How can a small protein cover a patch of aromatic rings while also satisfying the polar and charged groups around it? That was the problem posed by this site on a thioesterase domain-containing protein from Micromonosporaceae, where strands and loops displayed tryptophan, tyrosine and phenylalanine beside acidic side chains and an arginine.

The target sequence, possibly a single domain of the protein, was: MTPRAGELLEISRTASVQFVRPIMFRVIRTLDWTTYDGWAWLEGYELDAAGDAIARRTVFVQPAGLRRLSPTSPPAHQRTRRRTGTA

The starting design was a 91-residue minibinder: GYKEVIKKGIRLIDEAEELVKKGEMPQAPLTLGYLYELLYEKKRAMIKAGEDAEPLKKIEKLVMFDILTKKEKEKVLKGIEKVKKALKELQ

Modelled complex:
């Protein structure tokens, strides 16, 4: 499962054993570099607890071990208007 | 300093070399990825502390470009040898 640009991830030891303390990561892109099956290089922003970028970095991870996160809060326009009528 | 990171890096690269030689390629990237993050984290900590992180930056790039962007055993072993040599020179 390939992360997409703009996704917010939690990266933990299930994606790479070094992440004993999980990091929050905003994806810029998955790099198309040759590497081991089941692994990928991701470029993106490491975030602090407040959601602010503290580093732009490239990480070596197993995409199957990544956890996709919801935004910390819905955007204001989505919070007050629910989508209806779409399947 | 980075002396403890170099010592651990040597153990990790030796472990990875053994795994690759045995044909255990699914396990080798776990160890090599750990090595990569270990180098990155120490580099970032040293830069934040105003210390010279260039030796770690050079090794980090070798792990990235000479090992973790390859998948053929022979190329991976050549990259491992470069990283092992570089680590031992800093020991």
């Amino acid at each position: 499962m390939t992360p997409r640009a703009g996704e917010l991830l939690e990266i933990s030891r299930t994606a790479s054993v070094q992440f004993v303390r999980p990091i929050m990561f905003r994806v810029i892109r998955t790099l198309d570099w040759t590497t081991y099956d089941g692994w990928a290089w991701l470029e993106g922003y490491e975030l602090d607890a407040a959601g602010d970028a503290i580093a732009r970095r490239t990480v070596f991870v197993q995409p199957a071990g990544l956890r996709r996160l919801s935004p910390t809060s819905p955007p204001a326009h989505q919070r007050t208007r629910r989508r209806t009528g779409t399947a | 300093g980075y002396k403890e990171v170099i010592k651990k890096g040597i153990r990790l690269i030796d472990e990875a070399e053994e795994l690759v030689k045995k044909g255990e390629m699914p396990q080798a990237p776990l160890t090599l990825g750990y090595l990569y993050e270990l180098l990155y984290e120490k580099k970032r900590a040293m830069i934040k502390a105003g210390e010279d992180a260039e030796p770690l930056k050079k090794i980090e790039k070798l792990v990235m470009f000479d090992i973790l962007t390859k998948k053929e055993k022979e190329k991976v072993l050549k990259g491992i040898e470069k990283v092992k040599k570089a680590l031992k020179e800093l020991q």

Nothing here was measured experimentally; the structures and the effects on binding were all computed. The binder met the target with its second and third helices and an adjoining loop, and each step applied one or more mutations to the running best.

The first step was F65S, in helix 3, where the binder's phenylalanine rested against target Trp33. The mutation was predicted to be damaging. No reliable binding pose emerged, perhaps because serine was too small and polar to cover the indole ring.

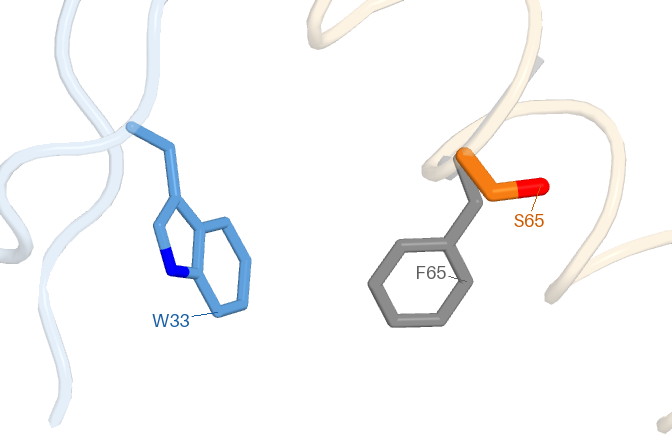
F65S is shown near target Trp33, with the old side chain gray, the new one orange and the target blue. Each close-up shows one of several predicted models, with close polar atoms joined by dashes; the text goes by what most predictions agree on, which may be fewer bonds.

Next came L12I, R44K and T69H together. Binder Leu12, in helix 1, had no consistent target contact; Arg44, in helix 2, formed a salt bridge with target Glu46 near the like-charged Arg57; and Thr69, in helix 3, touched target Trp33. The variant was far inferior by the score and could not be placed confidently. A disturbed salt bridge or crowding at the tryptophan might explain this, but the mutations were not separated.

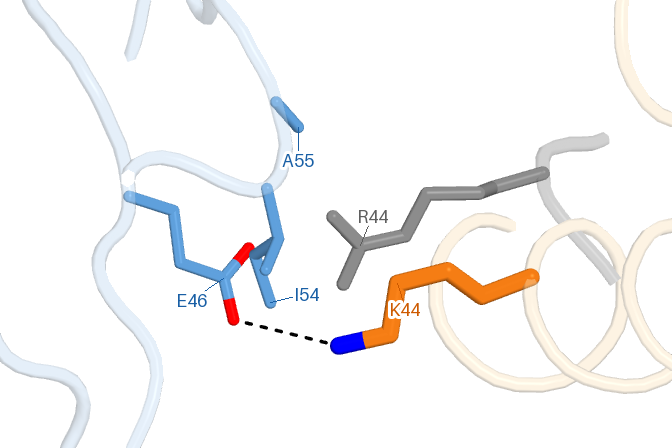
R44K is shown with target Glu46, Ile54 and Ala55.

L68K replaced a helix 3 leucine that nestled against target Tyr36, Trp41 and Phe60 and made backbone hydrogen bonds to Thr35 and Trp41. The predicted effect was strongly negative, and no convincing pose remained. Burying a charge among those rings would probably have been costly.

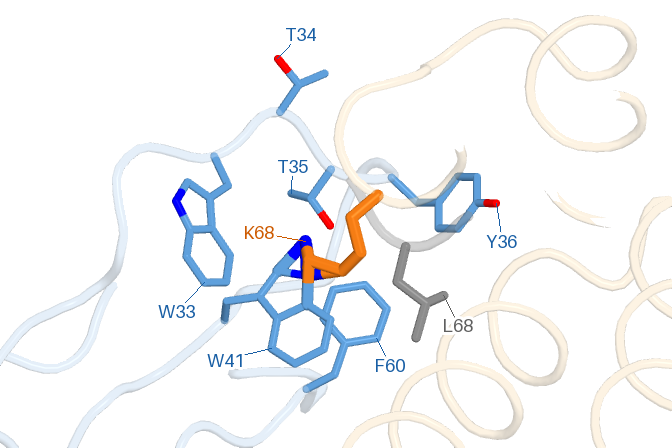
L68K is shown with target Trp33, Tyr36, Trp41 and Phe60.

L30Q changed a helix 2 leucine lying against target Trp39. It was predicted to be advantageous and became the running best. Glutamine kept that contact and also reached target Val17, while binder Tyr36 gained a hydrogen bond to target Thr58. A long side chain with a polar tip may have suited this border between aromatic and polar surface.

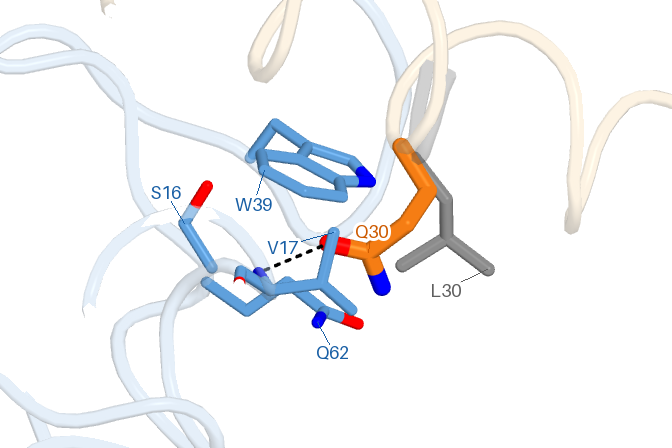
L30Q is shown with target Ser16, Val17, Trp39 and Gln62.

G33A added a methyl group in helix 2, where glycine had only grazed target Phe60. This design was superior by the score and was carried forward. Ala33 packed against target Trp39 and Phe60 and made a backbone hydrogen bond to Gln18. Binder Gln30 gained hydrogen bonds to target Ser16 and Gln18, although binder Pro29 lost touch with Phe60. The methyl probably filled a small gap, and alanine may also have steadied the helix.

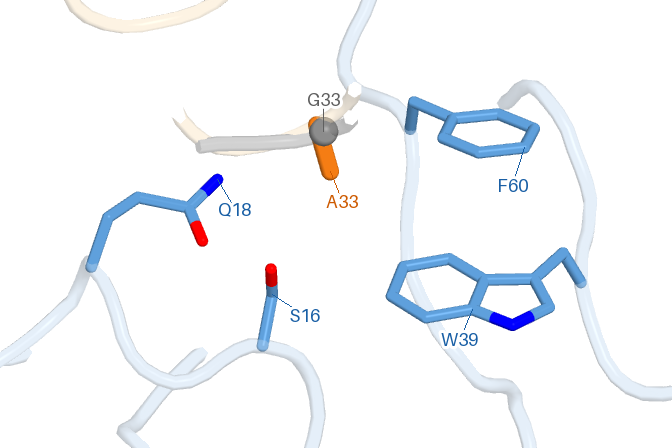
G33A is shown with target Ser16, Gln18, Trp39 and Phe60.

The following step combined L19K, P29F and E41Q. Binder Leu19, in helix 1, had no lasting target contact. In helix 2, Pro29 touched target Tyr36 and Trp39, and Glu41 paired with target Arg57 while sitting near the like-charged Glu46. The predicted effect was positive, and all three mutations entered the running best.

Phe29 kept the proline's partners and added target Phe60. Lys19 made no regular contact, Gln41 only brushed the two charged residues, and Gln30 lost its new hydrogen bonds. Fuller aromatic packing or relief of charge repulsion could have helped, though no mutation could be credited alone.

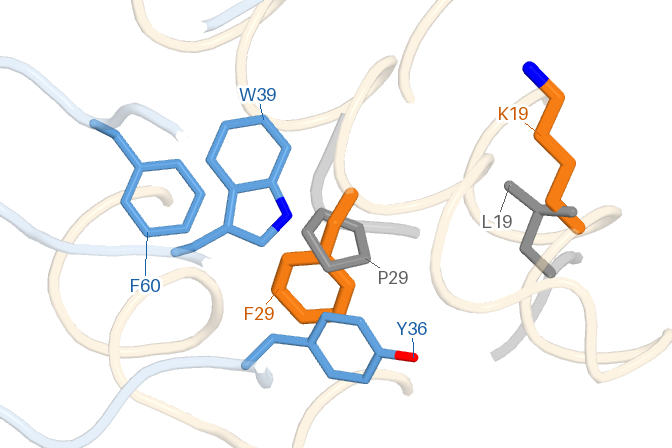
P29F and L19K are shown with target Tyr36, Trp39 and Phe60.

R44N, L68V and K70V were then tried together. Binder Arg44 had paired with target Glu46 and touched Ala55, Leu68 had sat against target Trp41 and Phe60, and the loop residue Lys70 had skimmed target Thr34 through Tyr36. The combination was predicted to be severely damaging. In a shifted pose, Asn44 had no steady partner, Val68 touched target Trp33 and Trp41, and Val70 made a backbone hydrogen bond to target Thr34. Binder Phe29 and Ala33 both left target Trp39, suggesting that the disturbance spread across the interface.

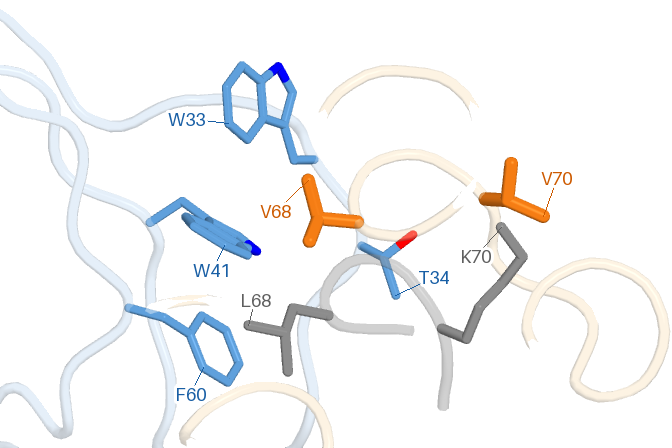
L68V and K70V are shown with target Trp33, Thr34, Trp41 and Phe60.

M64Q altered a helix 3 methionine that contacted target Trp33 and Trp41. By the score, it was far inferior. The binder adopted a different pose, with Gln64 scarcely reaching target Val20. The two side chains are similar in length, so the tryptophans probably needed methionine's nonpolar character.

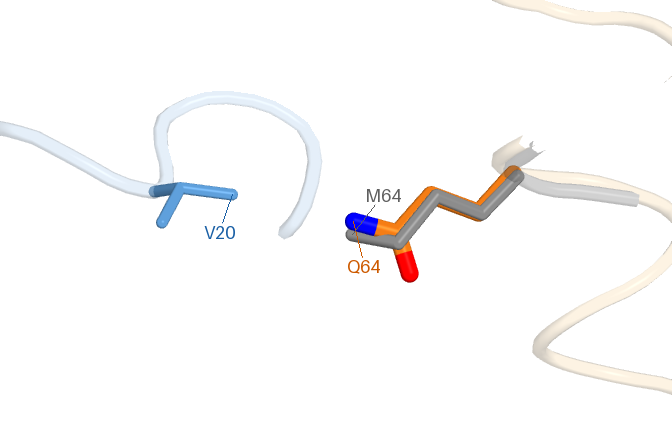
M64Q is shown near target Val20, with the old binder laid onto the new pose.

Q41F put a ring where the binder's glutamine had lightly touched target Glu46 and Arg57. Its predicted effect was negative. Phe41 made only glancing contact with Arg57, though binder Met64 gained target Thr58. This charged edge apparently offered little to a large hydrophobic group.

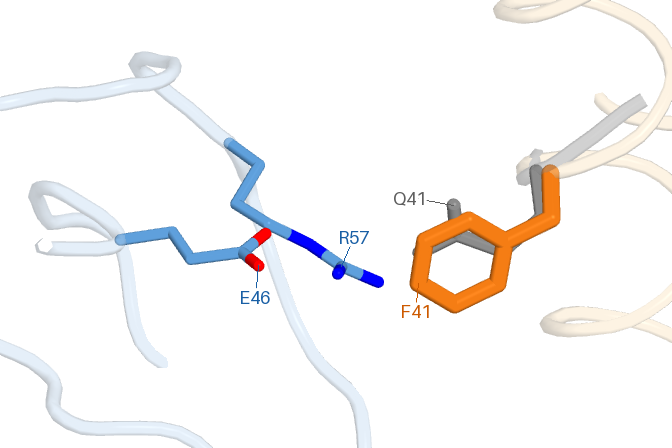
Q41F is shown with target Glu46 and Arg57.

T69R exchanged the threonine beside target Trp33 for a long, charged residue. The mutation was predicted to be highly damaging. Arginine still touched Trp33, and binder Lys71 gained contacts with target Tyr36, but binder Phe29 lost target Trp39, and Ala33 lost both Trp39 and Phe60. Accommodating extra bulk here may have loosened the packing of helix 2.

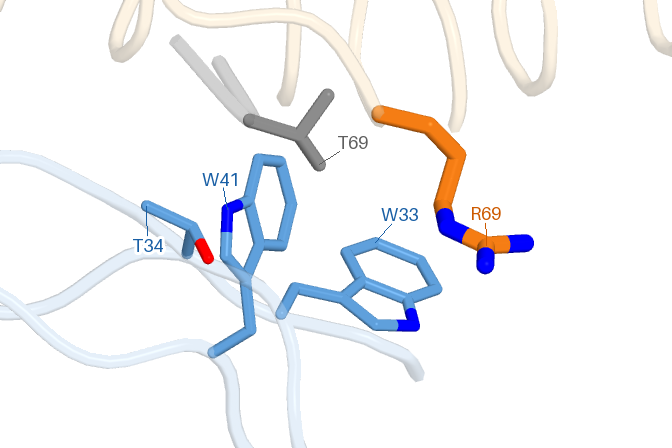
T69R is shown with target Trp33, Thr34 and Trp41.

Another step joined Y36R, E37D and K71R. In binder helix 2, Tyr36 had leaned on target Trp41, while Glu37 had touched target Gln18 and Phe19 and formed a salt bridge with Arg57. Lys71, in the binder's loop, had lain along target Thr34 and Thr35 and paired with Asp37. The result was much inferior by the score.

The pose shifted. Arg36 hardly reached target Thr58, Asp37 retained the bridge to target Arg57, and Arg71 traded its salt bridge for contacts with target Tyr36. Binder Pro26 gained aromatic contacts, but Phe29 and Ala33 slipped off target Trp39. Any of the three mutations could have been responsible.

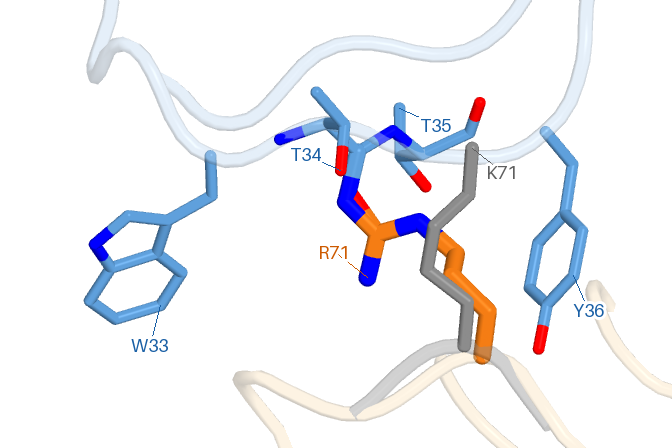
K71R is shown with target Trp33 through Tyr36, with the old binder laid onto the new pose.

K71T alone shortened that same lysine, the partner of target Thr34, Thr35 and Asp37. A large negative effect was predicted. Threonine kept only Thr35, and binder Leu68 lost its backbone hydrogen bond to target Trp41. Lysine's reach and charge pairing probably helped to hold this end of the interface.

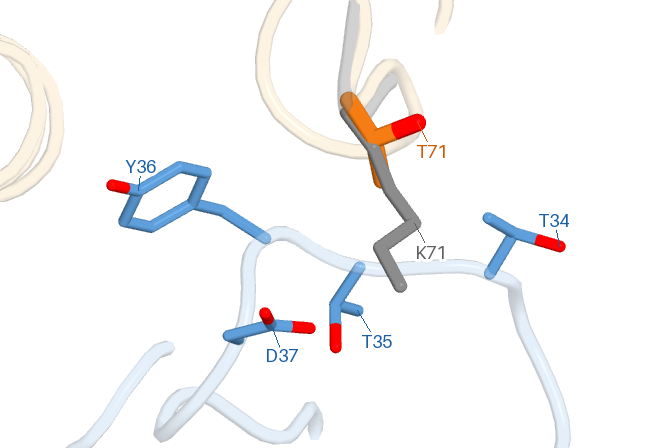
K71T is shown with target Thr34, Thr35, Tyr36 and Asp37.

E37R reversed the charge of the binder glutamate that met target Gln18, Phe19 and Arg57. This was predicted to be very damaging, and it left no dependable pose. The likely cause was repulsion from Arg57 where there had been attraction.

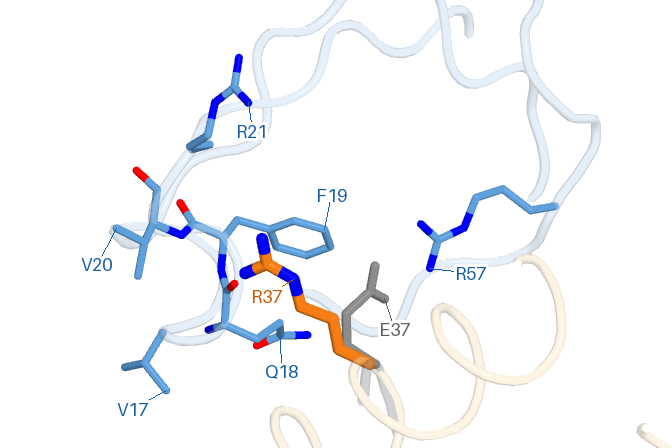
E37R is shown near target Gln18, Phe19, Arg21 and Arg57, with the variant laid onto the earlier pose.

E37Q neutralized the same glutamate opposite target Arg57 while preserving its approximate shape. The variant was far inferior by the score. It settled in another pose, where Gln37 touched target Val17 and Trp39 and hydrogen-bonded to the Val17 backbone. Together, the two single mutations suggested that negative charge here helped to position the binder.

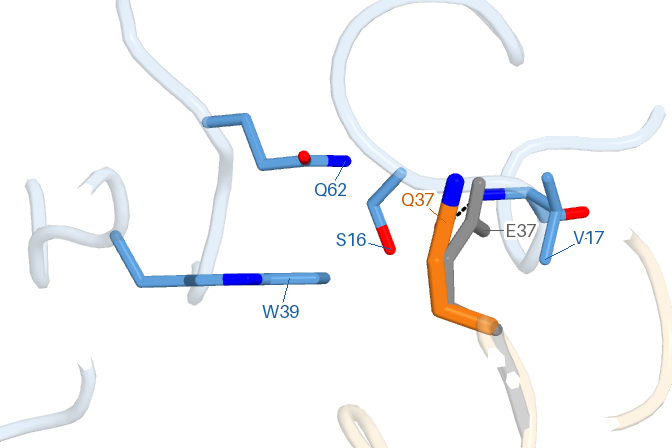
E37Q is shown with target Ser16, Val17, Trp39 and Gln62, with the old binder laid onto the new pose.

P26W enlarged a helix 2 proline that had only faint contact with target Tyr36. The predicted effect was sharply negative. Without a trustworthy pose, the contacts offered no explanation, although tryptophan may simply have been too bulky.

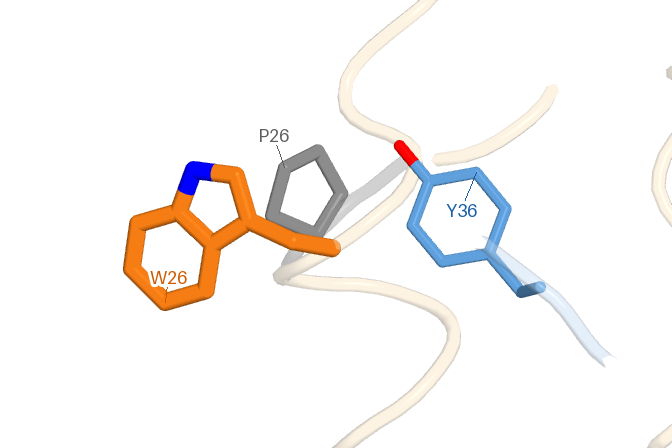
P26W is shown near target Tyr36, with the variant laid onto the earlier pose.

F29H, R44E and F65S came as a group. Binder Phe29 had covered target Tyr36, Trp39 and Phe60, Arg44 had engaged target Glu46 and Ala55, and Phe65 had rested on target Trp33. Together they were predicted to be strongly damaging. His29 lost Trp39, and neither Glu44 nor Ser65 held a steady contact. Binder Ala33 and Tyr34 also lost their packing, although Glu37 gained a hydrogen bond to target Gln18. Reduced aromatic cover and the broken salt bridge plausibly both contributed.

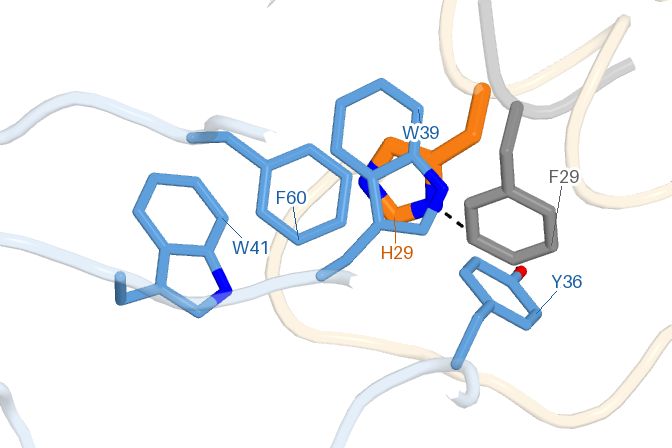
F29H is shown with target Tyr36, Trp39, Trp41 and Phe60.

The overall best design therefore carried L19K, P29F, L30Q, G33A and E41Q. It was far superior to the start by the score, and its interface was predicted with confidence.

Its sequence was: GYKEVIKKGIRLIDEAEEKVKKGEMPQAFQTLAYLYELLYQKKRAMIKAGEDAEPLKKIEKLVMFDILTKKEKEKVLKGIEKVKKALKELQ

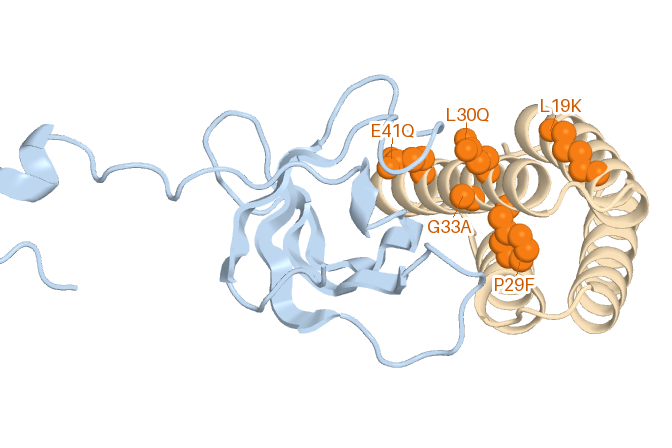
The whole final complex is shown with the target pale blue, the binder pale orange and the side chains that differ from the start as orange spheres.

So what did this target want from a binder? The predictions favored closely fitted, nonpolar cover for its aromatic rings. On helix 2, that meant a small alanine at binder position 33 against target Trp39 and Phe60, glutamine at 30 on the polar border, and probably phenylalanine at 29, which arrived only in combination. On helix 3, it meant hydrophobic Met64, Phe65 and Leu68 over target Trp33, Trp41 and Phe60.

Around that core, the predictions favored complementary charges: binder Glu37 facing target Arg57, binder Lys71 facing target Asp37 and, less certainly because it was never changed alone, binder Arg44 facing target Glu46. They disfavored polar replacements in the hydrophobic patch of helix 3, bulky residues at binder positions 26, 41 and 69, and loss of the charge at 37 or 71.